# Tuning a helical minibinder against a Sphingobacterium DUF4890 protein

The target is a DUF4890 domain-containing protein from an unclassified Sphingobacterium, possibly just one domain of it.

Target sequence: MMVRLKQVITTICLIWFACFVAQGQSRQERFEAIEKQKSAYITKQLKLTPAEAQRFFPLYNQYTKEIMDVKSQKNKRAADAGNSPRSNNFRGGQDIIEYDAKEVEIKKKYRGKFAEVLDQTRASRFFAIEQEFIKLLYKELDSRNKND

Starting binder: NEKKEEKKEIVKGLLKIAFKIYKIVKKAVKDAIRKKIKRAKSNNDDDNDEGDVMDLFIEYDELKRALDKFLPHILFFILLLLLLLED

In silico complex, binder last:
């Protein structure tokens, strides 16, 4: 009788533990879900036709890659400047300004490329839509944190 | 009979402590996330980095999942303790 109770309790505990392990989503899956939501948001806000989307999103992917490369280099330079005891903050500040200038030049380049696929108005609006999506992410996070 | 009543009091005490720790940790997690959101908004509303927001969102999910597992894991260990005390 006691042995069967222990066996039942052990079995229930093992099932419970296995269920918790199986329910975890990977970090990569959550990241991809947010990126998918961003793409859907852009499609809706720019009112992309299927043909326009097929031409726009390859350019958007190239744009995103170039921006991420510049931001990665900027963050690496900032980290290197903080680690060097002989680093010159004035020269580090100029380096950061140069990366900001590169970002603006990339945005200007892709504004032109987006205009060729869409139109001038929607190409310019794309950059505001990116900022709107960031604000929506903060709102959603704040809402989830308050509701817990 | 006296042994069973003592086991019940030990279980009640452990549950009270576990729930108190859960509330403290939950409040600390919520406050830390709220501070991070405030810093992000106060630093630059017009120049927020999408990468920073995505990292914060993922960090929140990880912390929330860990917090949601807290009480079931404590219940699991209490049940194991009861099993050992029966011997």
């Amino acid at each position: 009788m006691m042995v069967r109770l222990k066996q039942v309790i052990t079995t229930i505990c093992l099932i419970w533990f296995a269920c918790f392990v199986a329910q975890g989503q990977s970090r990569q899956e959550r990241f991809e879900a947010i990126e998918k939501q961003k793409s859907a948001y852009i499609t809706k806000q720019l009112k992309l036709t299927p043909a326009e989307a097929q031409r726009f999103f390859p350019l958007y992917n190239q744009y995103t890659k170039e921006i991420m490369d510049v931001k990665s280099q900027k963050n690496k330079r900032a980290a290197d400047a903080g680690n060097s005891p002989r680093s010159n903050n004035f020269r580090g500040g100029q380096d950061i300004i140069e990366y900001d200038a590169k970002e603006v030049e990339i945005k200007k380049k892709y504004r032109g490329k987006f205009a060729e696929v869409l139109d001038q108005t929607r190409a310019s609006r794309f950059f505001a839509i990116e900022q709107e999506f960031i604000k929506l992410l903060y709102k959603e996070l704040d809402s989830r944190n308050k509701n817990d | 009979n006296e042994k069973k009543e003592e086991k019940k009091e030990i279980v009640k005490g452990l549950l009270k402590i576990a729930f108190k720790i859960y509330k403290i940790v939950k409040k600390a997690v919520k406050d830390a996330i709220r501070k991070k959101i405030k810093r992000a908004k106060s630093n630059n509303d017009d120049d927020n980095d999408e990468g920073d927001v995505m990292d914060l969102f993922i960090e929140y999910d990880e912390l929330k999942r860990a917090l949601d597992k807290f009480l079931p894991h404590i219940l699991f260990f209490i049940l194991l303790l009861l099993l050992l005390l029966e011997d």

The 87-residue binder has two helices joined by an acidic loop. The first lies along the target's C-terminal helix, from Tyr138 to Asn145. The second covers a hydrophobic patch around target Phe31, Ile34, Leu137 and Leu141, passes Arg27 and Arg30, and continues toward the target's N-terminus.

All structures and binding outcomes here are computer predictions, not measurements. Each mutant is compared with the template, the best design so far.

## 1. Lys30→Gln, Glu50→Asp, Met54→Leu, Leu79→Met

Binder Lys30 hydrogen-bonds to target Asn145 and Asp148, Glu50 pairs with target Lys38, and Met54 rests on target Phe31, Ile34 and Glu35. Leu79 has no steady partner.

Next to the template, this mutant is predicted to bind worse and is dropped. It finds no reliable pose, so the cause cannot be traced to any one mutation.

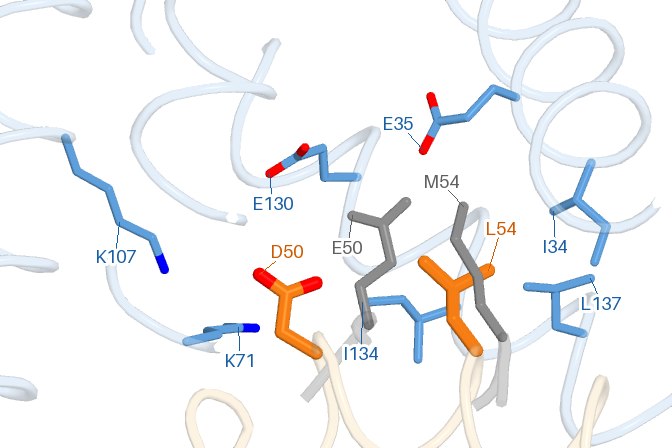
Glu50→Asp and Met54→Leu near target Ile34, Glu35 and Ile134, with old side chains gray, new ones orange and target residues blue. Only one of the repeated predictions is pictured each time, with dashes for its possible hydrogen bonds; the discussion ignores those that don't recur across predictions.

## 2. Val29→Asn

Val29, in the binder's first helix, makes no lasting target contact.

Put simply, the mutation is expected to make the binder stick more tightly, and this becomes the template. Asn29 also stays clear of the target, and binder Asp61 loses its salt bridge to target Arg144, so the contacts do not explain the gain.

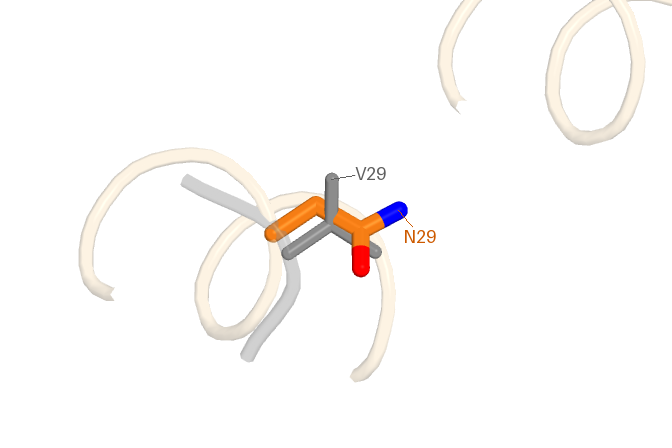
Val29→Asn, with the old binder overlaid on the new pose and no target residue nearby.

## 3. Val25→Ile

Binder Val25, a turn earlier, is also off the interface.

The mutant is expected to bind about as well as the template, which stays. Ile25 finds no partner either, though binder His73 shifts from target Trp16 to Phe17.

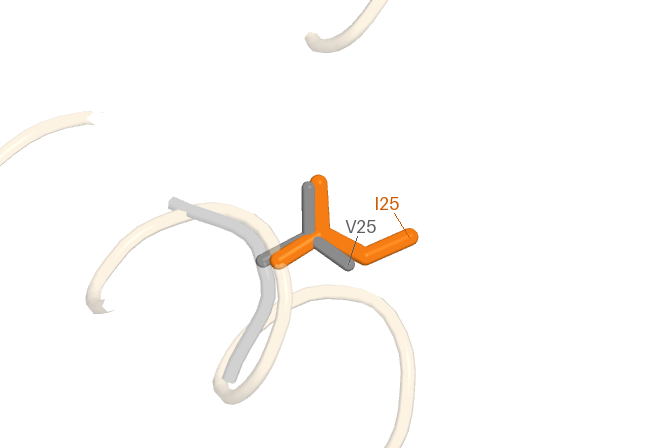
Val25→Ile, overlaid on the new pose, with no target residue close enough to draw.

## 4. His73→Phe

His73, far along the binder's second helix, leans on target Trp16.

Mutant and template are predicted to bind equally well, so the template stands. Binder Phe73 and Phe76 now meet target Phe17, and Leu80 reaches target Thr10. Extra packing here apparently adds little.

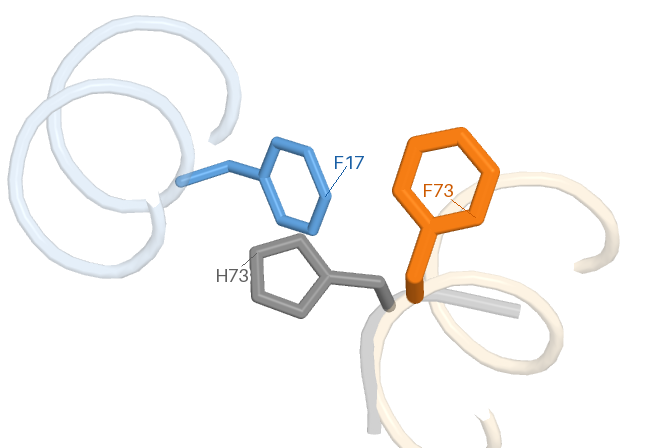
His73→Phe beside target Phe17, with the old binder superposed.

## 5. Val53→Ile

Binder Val53 sits against target Leu137 and Tyr138.

The modelled binder sticks just as before, and valine stays. Isoleucine touches the same pair, suggesting room for another methylene but no reward for it.

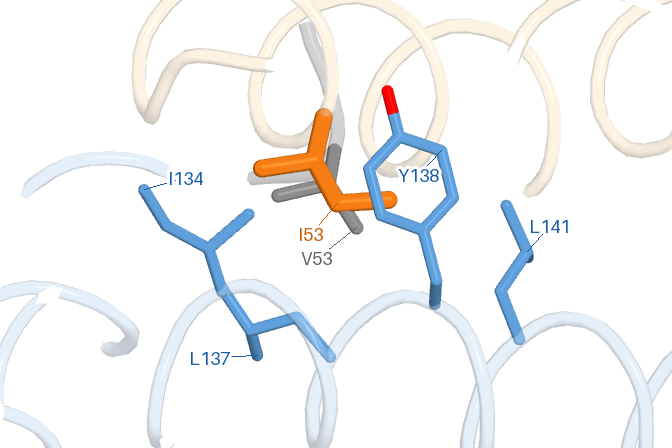
Val53→Ile among target Ile134, Leu137, Tyr138 and Leu141.

## 6. Phe57→Tyr

Binder Phe57 lies centrally, against target Ile34, Leu137, Glu140, Leu141 and Arg144.

This mutant is predicted to bind about as avidly as the template and is not kept. Tyrosine retains the hydrophobic partners, exchanges Arg144 for Arg30 and hydrogen-bonds to Glu140. That bond may only repay the cost of desolvating the hydroxyl.

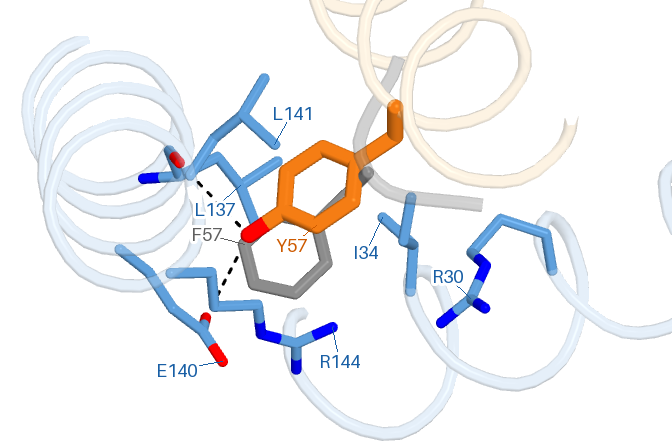
Phe57→Tyr with target Arg30, Ile34, Leu137, Glu140, Leu141 and Arg144.

## 7. Asp49→Glu, Tyr60→His, Ala66→His, Phe70→Val

Binder Asp49 forms a salt bridge with target Lys71. Tyr60 lies across target Leu141, Arg144, Asn145 and Asp148, hydrogen-bonding to Asp148 and the Arg144 backbone. Ala66 and Phe70 lack steady contacts.

Predicted binding is far worse than the template's, and the set is discarded. Glu49 touches Lys71 without the salt bridge, while the shorter His60 loses the backbone bond and the packing against Asp148. Either could matter, as could indirect effects of the other two mutations.

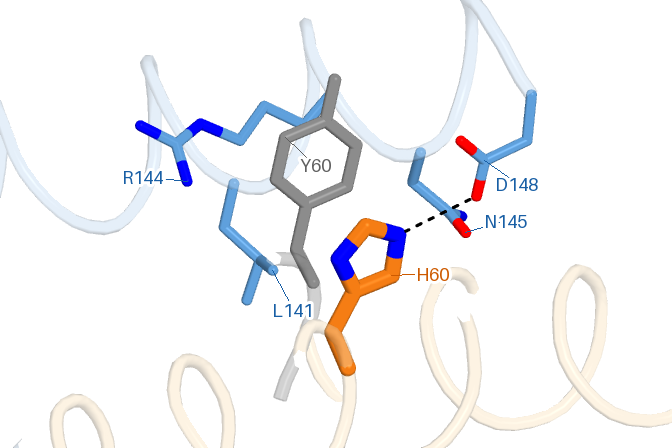
Tyr60→His against target Leu141, Arg144, Asn145 and Asp148.

## 8. Arg34→Lys, Ile58→Lys, Phe77→Met, Leu81→Glu

Binder Ile58 contacts target Arg27, Arg30 and Phe31. Arg34 grazes target Asn145 and Lys146, Phe77 brushes target Cys13, and Leu81 has no regular partner.

The binder is expected to hold on just as before, and the template is unchanged. Lys58 gives up all of isoleucine's contacts, and the other three make little or none. The packing at 58 therefore seems dispensable, unless something else compensates.

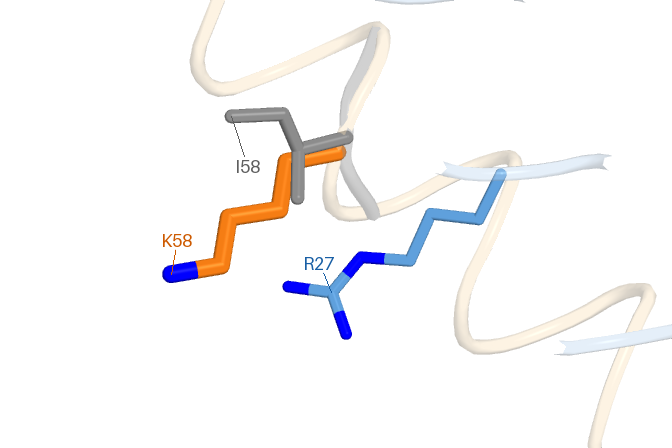
Ile58→Lys near target Arg27, with the old binder superposed.

## 9. Arg65→Glu

Binder Arg65 presses against target Arg30, one positive charge beside another.

The mutant is predicted to bind more avidly and becomes the template. Glu65 forms a salt bridge with Arg30, and binder Glu62 now packs against that arginine too. Turning repulsion into attraction is the probable reason.

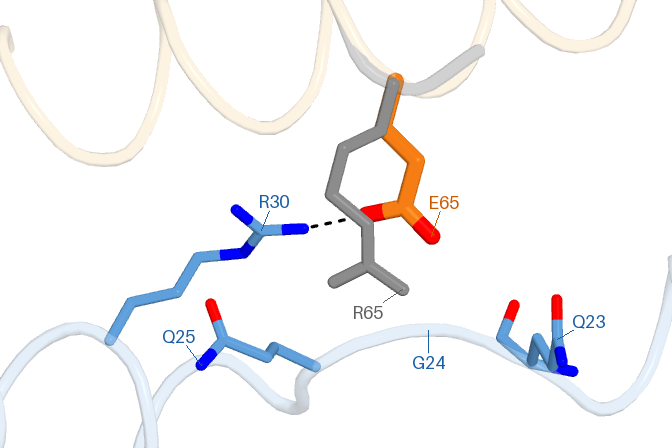
Arg65→Glu near target Gln23, Gly24, Gln25 and Arg30, with the old binder superposed.

## 10. Asp49→Glu, Glu50→Ala, Asp61→Arg, Asp87→Glu

These four binder acids form salt bridges with target Lys71, Lys38, Arg30 and Lys6, respectively.

Against the template, the mutant is predicted to bind worse and is set aside. Each bridge disappears, Arg61 faces target Arg30 and Arg144, and Glu49 approaches target Glu103. Poorer charge matching probably explains the decline, though no single mutation can be blamed.

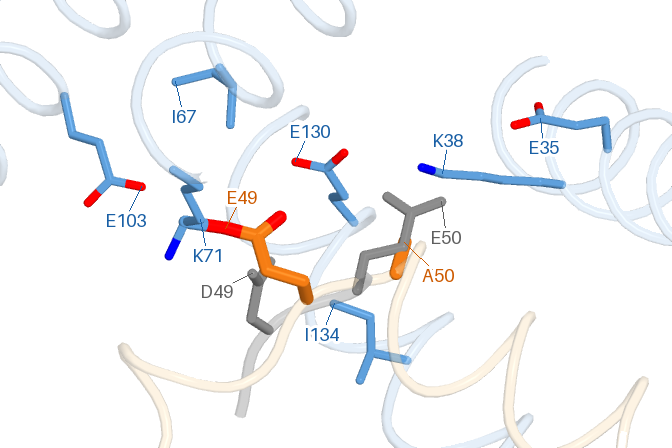
Glu50→Ala and Asp49→Glu near target Lys38, Lys71, Glu103 and Ile134.

## 11. His73→Leu

In the current template, binder His73 touches target Phe17 and Phe20.

Computed binding is about the same, so histidine stays. Leucine keeps only Phe17. As with phenylalanine earlier, a more hydrophobic residue here offers no evident advantage.

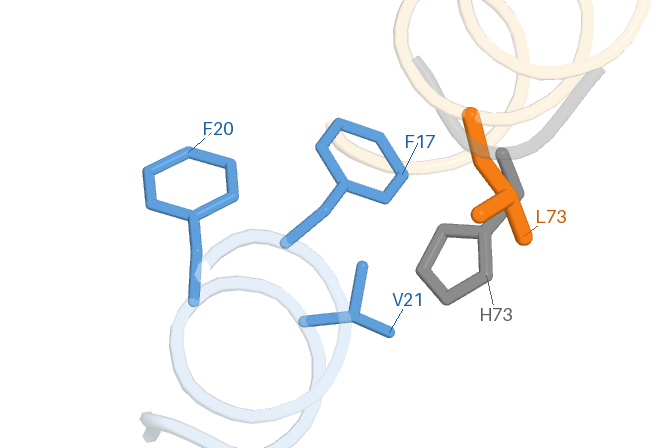
His73→Leu beside target Phe17, Phe20 and Val21.

## 12. Ile58→Val, Asp61→Glu, His73→Leu, Ile74→Val

Binder Ile58 meets target Arg27, Arg30 and Phe31, Asp61 pairs with Arg30, and His73 rests on Phe17 and Phe20. Ile74 is off the interface.

The mutant is expected to bind more avidly than the template, and all four mutations are carried forward. Val58 and Leu73 keep their predecessors' partners. The longer Glu61 bridges both target Arg30 and Arg144, and binder Lys64 gains a salt bridge to target Asp148. These pairs are a plausible cause, since leucine at 73 was neutral alone, but Glu61 is never tested separately.

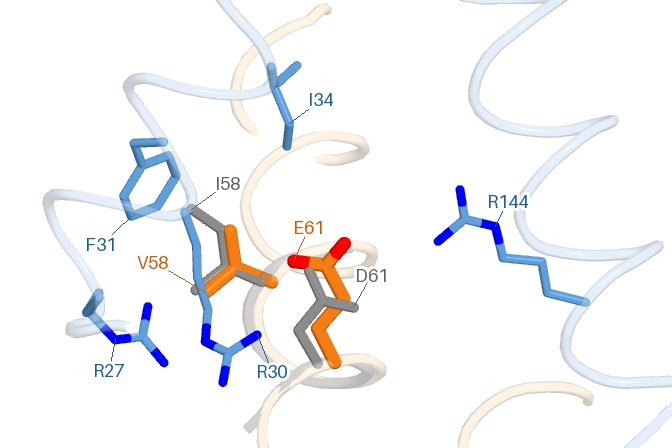
Ile58→Val and Asp61→Glu with target Arg27, Arg30, Phe31 and Arg144.

## 13. Asp55→Asn

Binder Asp55 only skims target Phe31.

Mutant and template are predicted to bind equally well, and aspartate remains. The neutral amide settles against the ring, but this marginal contact seems to count for little.

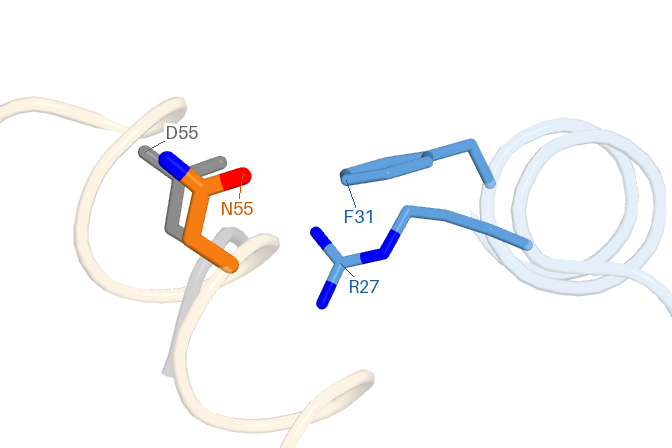
Asp55→Asn near target Arg27 and Phe31.

## 14. Val53→Ala

Binder Val53 still lies on target Leu137 and Tyr138.

The binder is expected to stick just as before, so valine is retained. Even alanine reaches both residues. Taken with isoleucine, this suggests a nonpolar site that is forgiving about size.

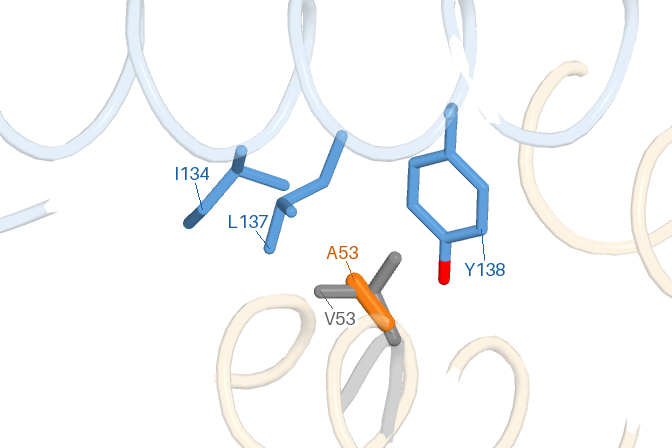
Val53→Ala beside target Ile134, Leu137 and Tyr138.

## 15. Asn48→Leu, Asp52→Asn, Tyr60→Pro, Glu62→Arg

Binder Asn48 and Asp52 lightly touch target Tyr138. Tyr60 makes its packing contacts and hydrogen bonds at the target's C-terminal end, and Glu62 pairs with target Arg27.

The mutant is predicted to bind far less avidly and is dropped. No dependable pose emerges. Proline would remove the aromatic ring and disrupt the helix, and Arg62 would face target arginines, but these suspects cannot be separated.

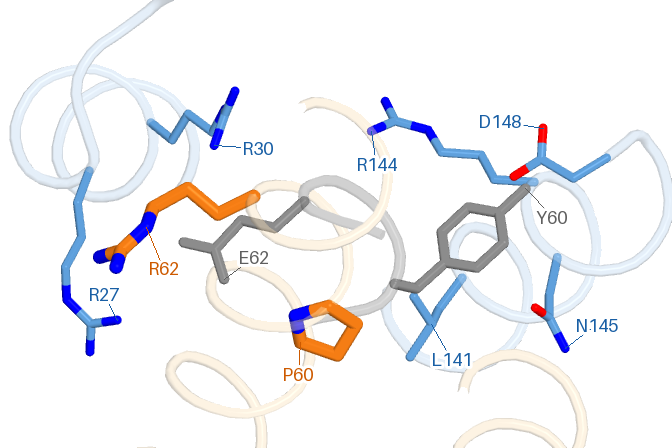
Tyr60→Pro and Glu62→Arg with target Arg27, Arg30, Leu141, Arg144, Asn145 and Asp148.

## 16. Phe57→Met

Binder Phe57 covers target Ile34, Leu137 and Leu141, and also touches Glu140 and Arg144.

Predicted binding matches the template's, which is kept. Methionine retains every partner except Arg144. Given the tyrosine result too, hydrophobic bulk seems to suffice, with or without a ring.

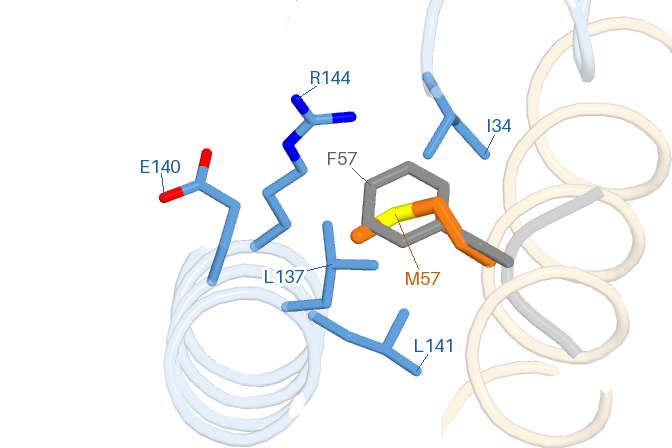
Phe57→Met among target Ile34, Leu137, Glu140, Leu141 and Arg144.

## 17. Asp45→Met

Asp45, in the binder's loop, has no stable target contact.

The modelled grip is essentially unchanged, and the mutation is not adopted. Met45 finds no partner either, and a new backbone hydrogen bond between binder Leu83 and target Lys6 brings no apparent benefit.

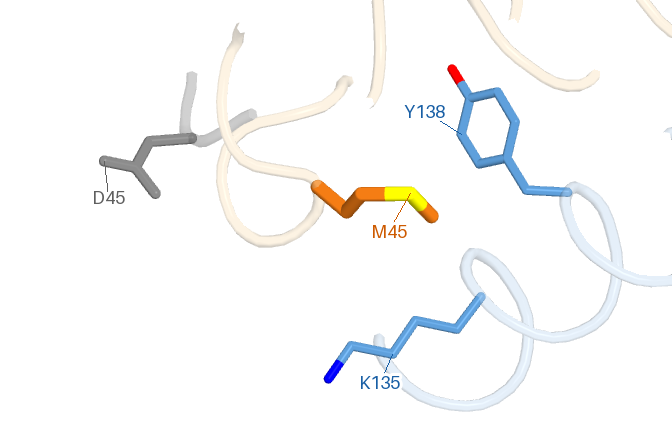
Asp45→Met near target Lys135 and Tyr138, with the old binder superposed.

## 18. Ile37→Tyr, Met54→Glu, Phe57→Met, Glu65→Ala

Binder Ile37 contacts target Leu141 and Asp142. Met54 lies on target Phe31, Ile34 and Glu35, Phe57 fills the central patch, and Glu65 pairs with target Arg30.

The mutant is predicted to bind less avidly, so the template stays. Tyr37 trades Leu141 for Tyr138, Met57 misses Leu137 and Arg144, Glu54 brings negative charge beside Glu35, and Ala65 loses the salt bridge. Met57 was harmless alone, which points toward the other three or the combination.

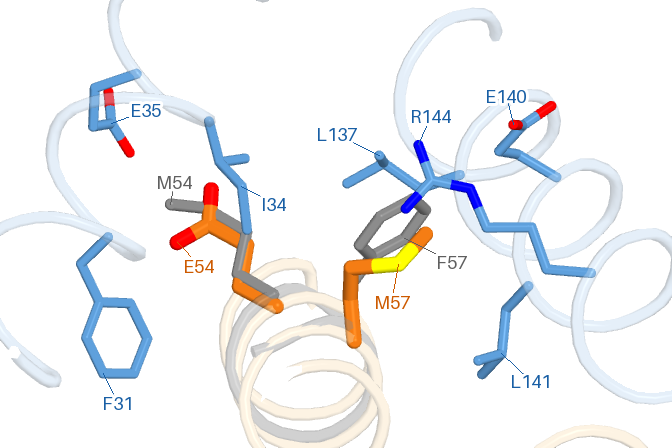
Phe57→Met and Met54→Glu near target Phe31, Ile34, Glu35, Leu137 and Leu141.

## What this target wants

The best design is mutant 12, carrying Val29→Asn, Ile58→Val, Asp61→Glu, Arg65→Glu, His73→Leu and Ile74→Val. It is predicted to bind far better than the start, with a confidently modelled interface.

Final binder: NEKKEEKKEIVKGLLKIAFKIYKIVKKANKDAIRKKIKRAKSNNDDDNDEGDVMDLFVEYEELKEALDKFLPLVLFFILLLLLLLED

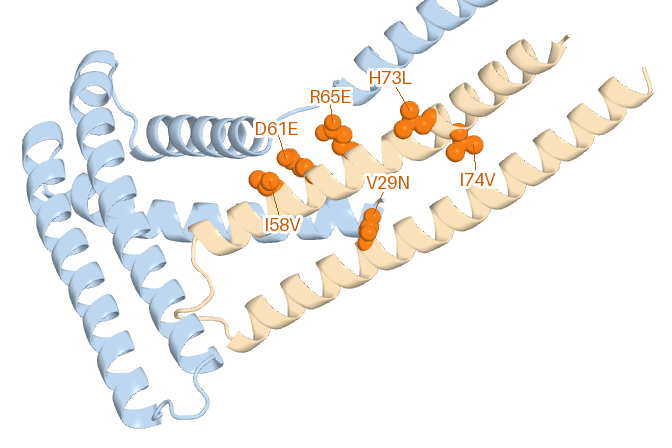
The final complex, with target pale blue, binder pale orange and side chains that differ from the start as orange spheres.

The predictions favor acidic binder residues at 61, 62 and 65, facing target Arg27, Arg30 and Arg144. Position 65 gives the clearest evidence. They also favor nonpolar side chains at 37, 53, 54 and 57 over the target's hydrophobic patch, with some freedom of choice at 53 and 57.

Binder Tyr60, Lys30, Asp49 and Glu50 look worth keeping for their hydrogen bonds and salt bridges, although each changed only alongside other mutations. Added hydrophobicity at 73 brings no predicted gain by itself. The models argue against positive charge facing the target's arginines and, more tentatively, against an acid at 54 or proline within the binding helix.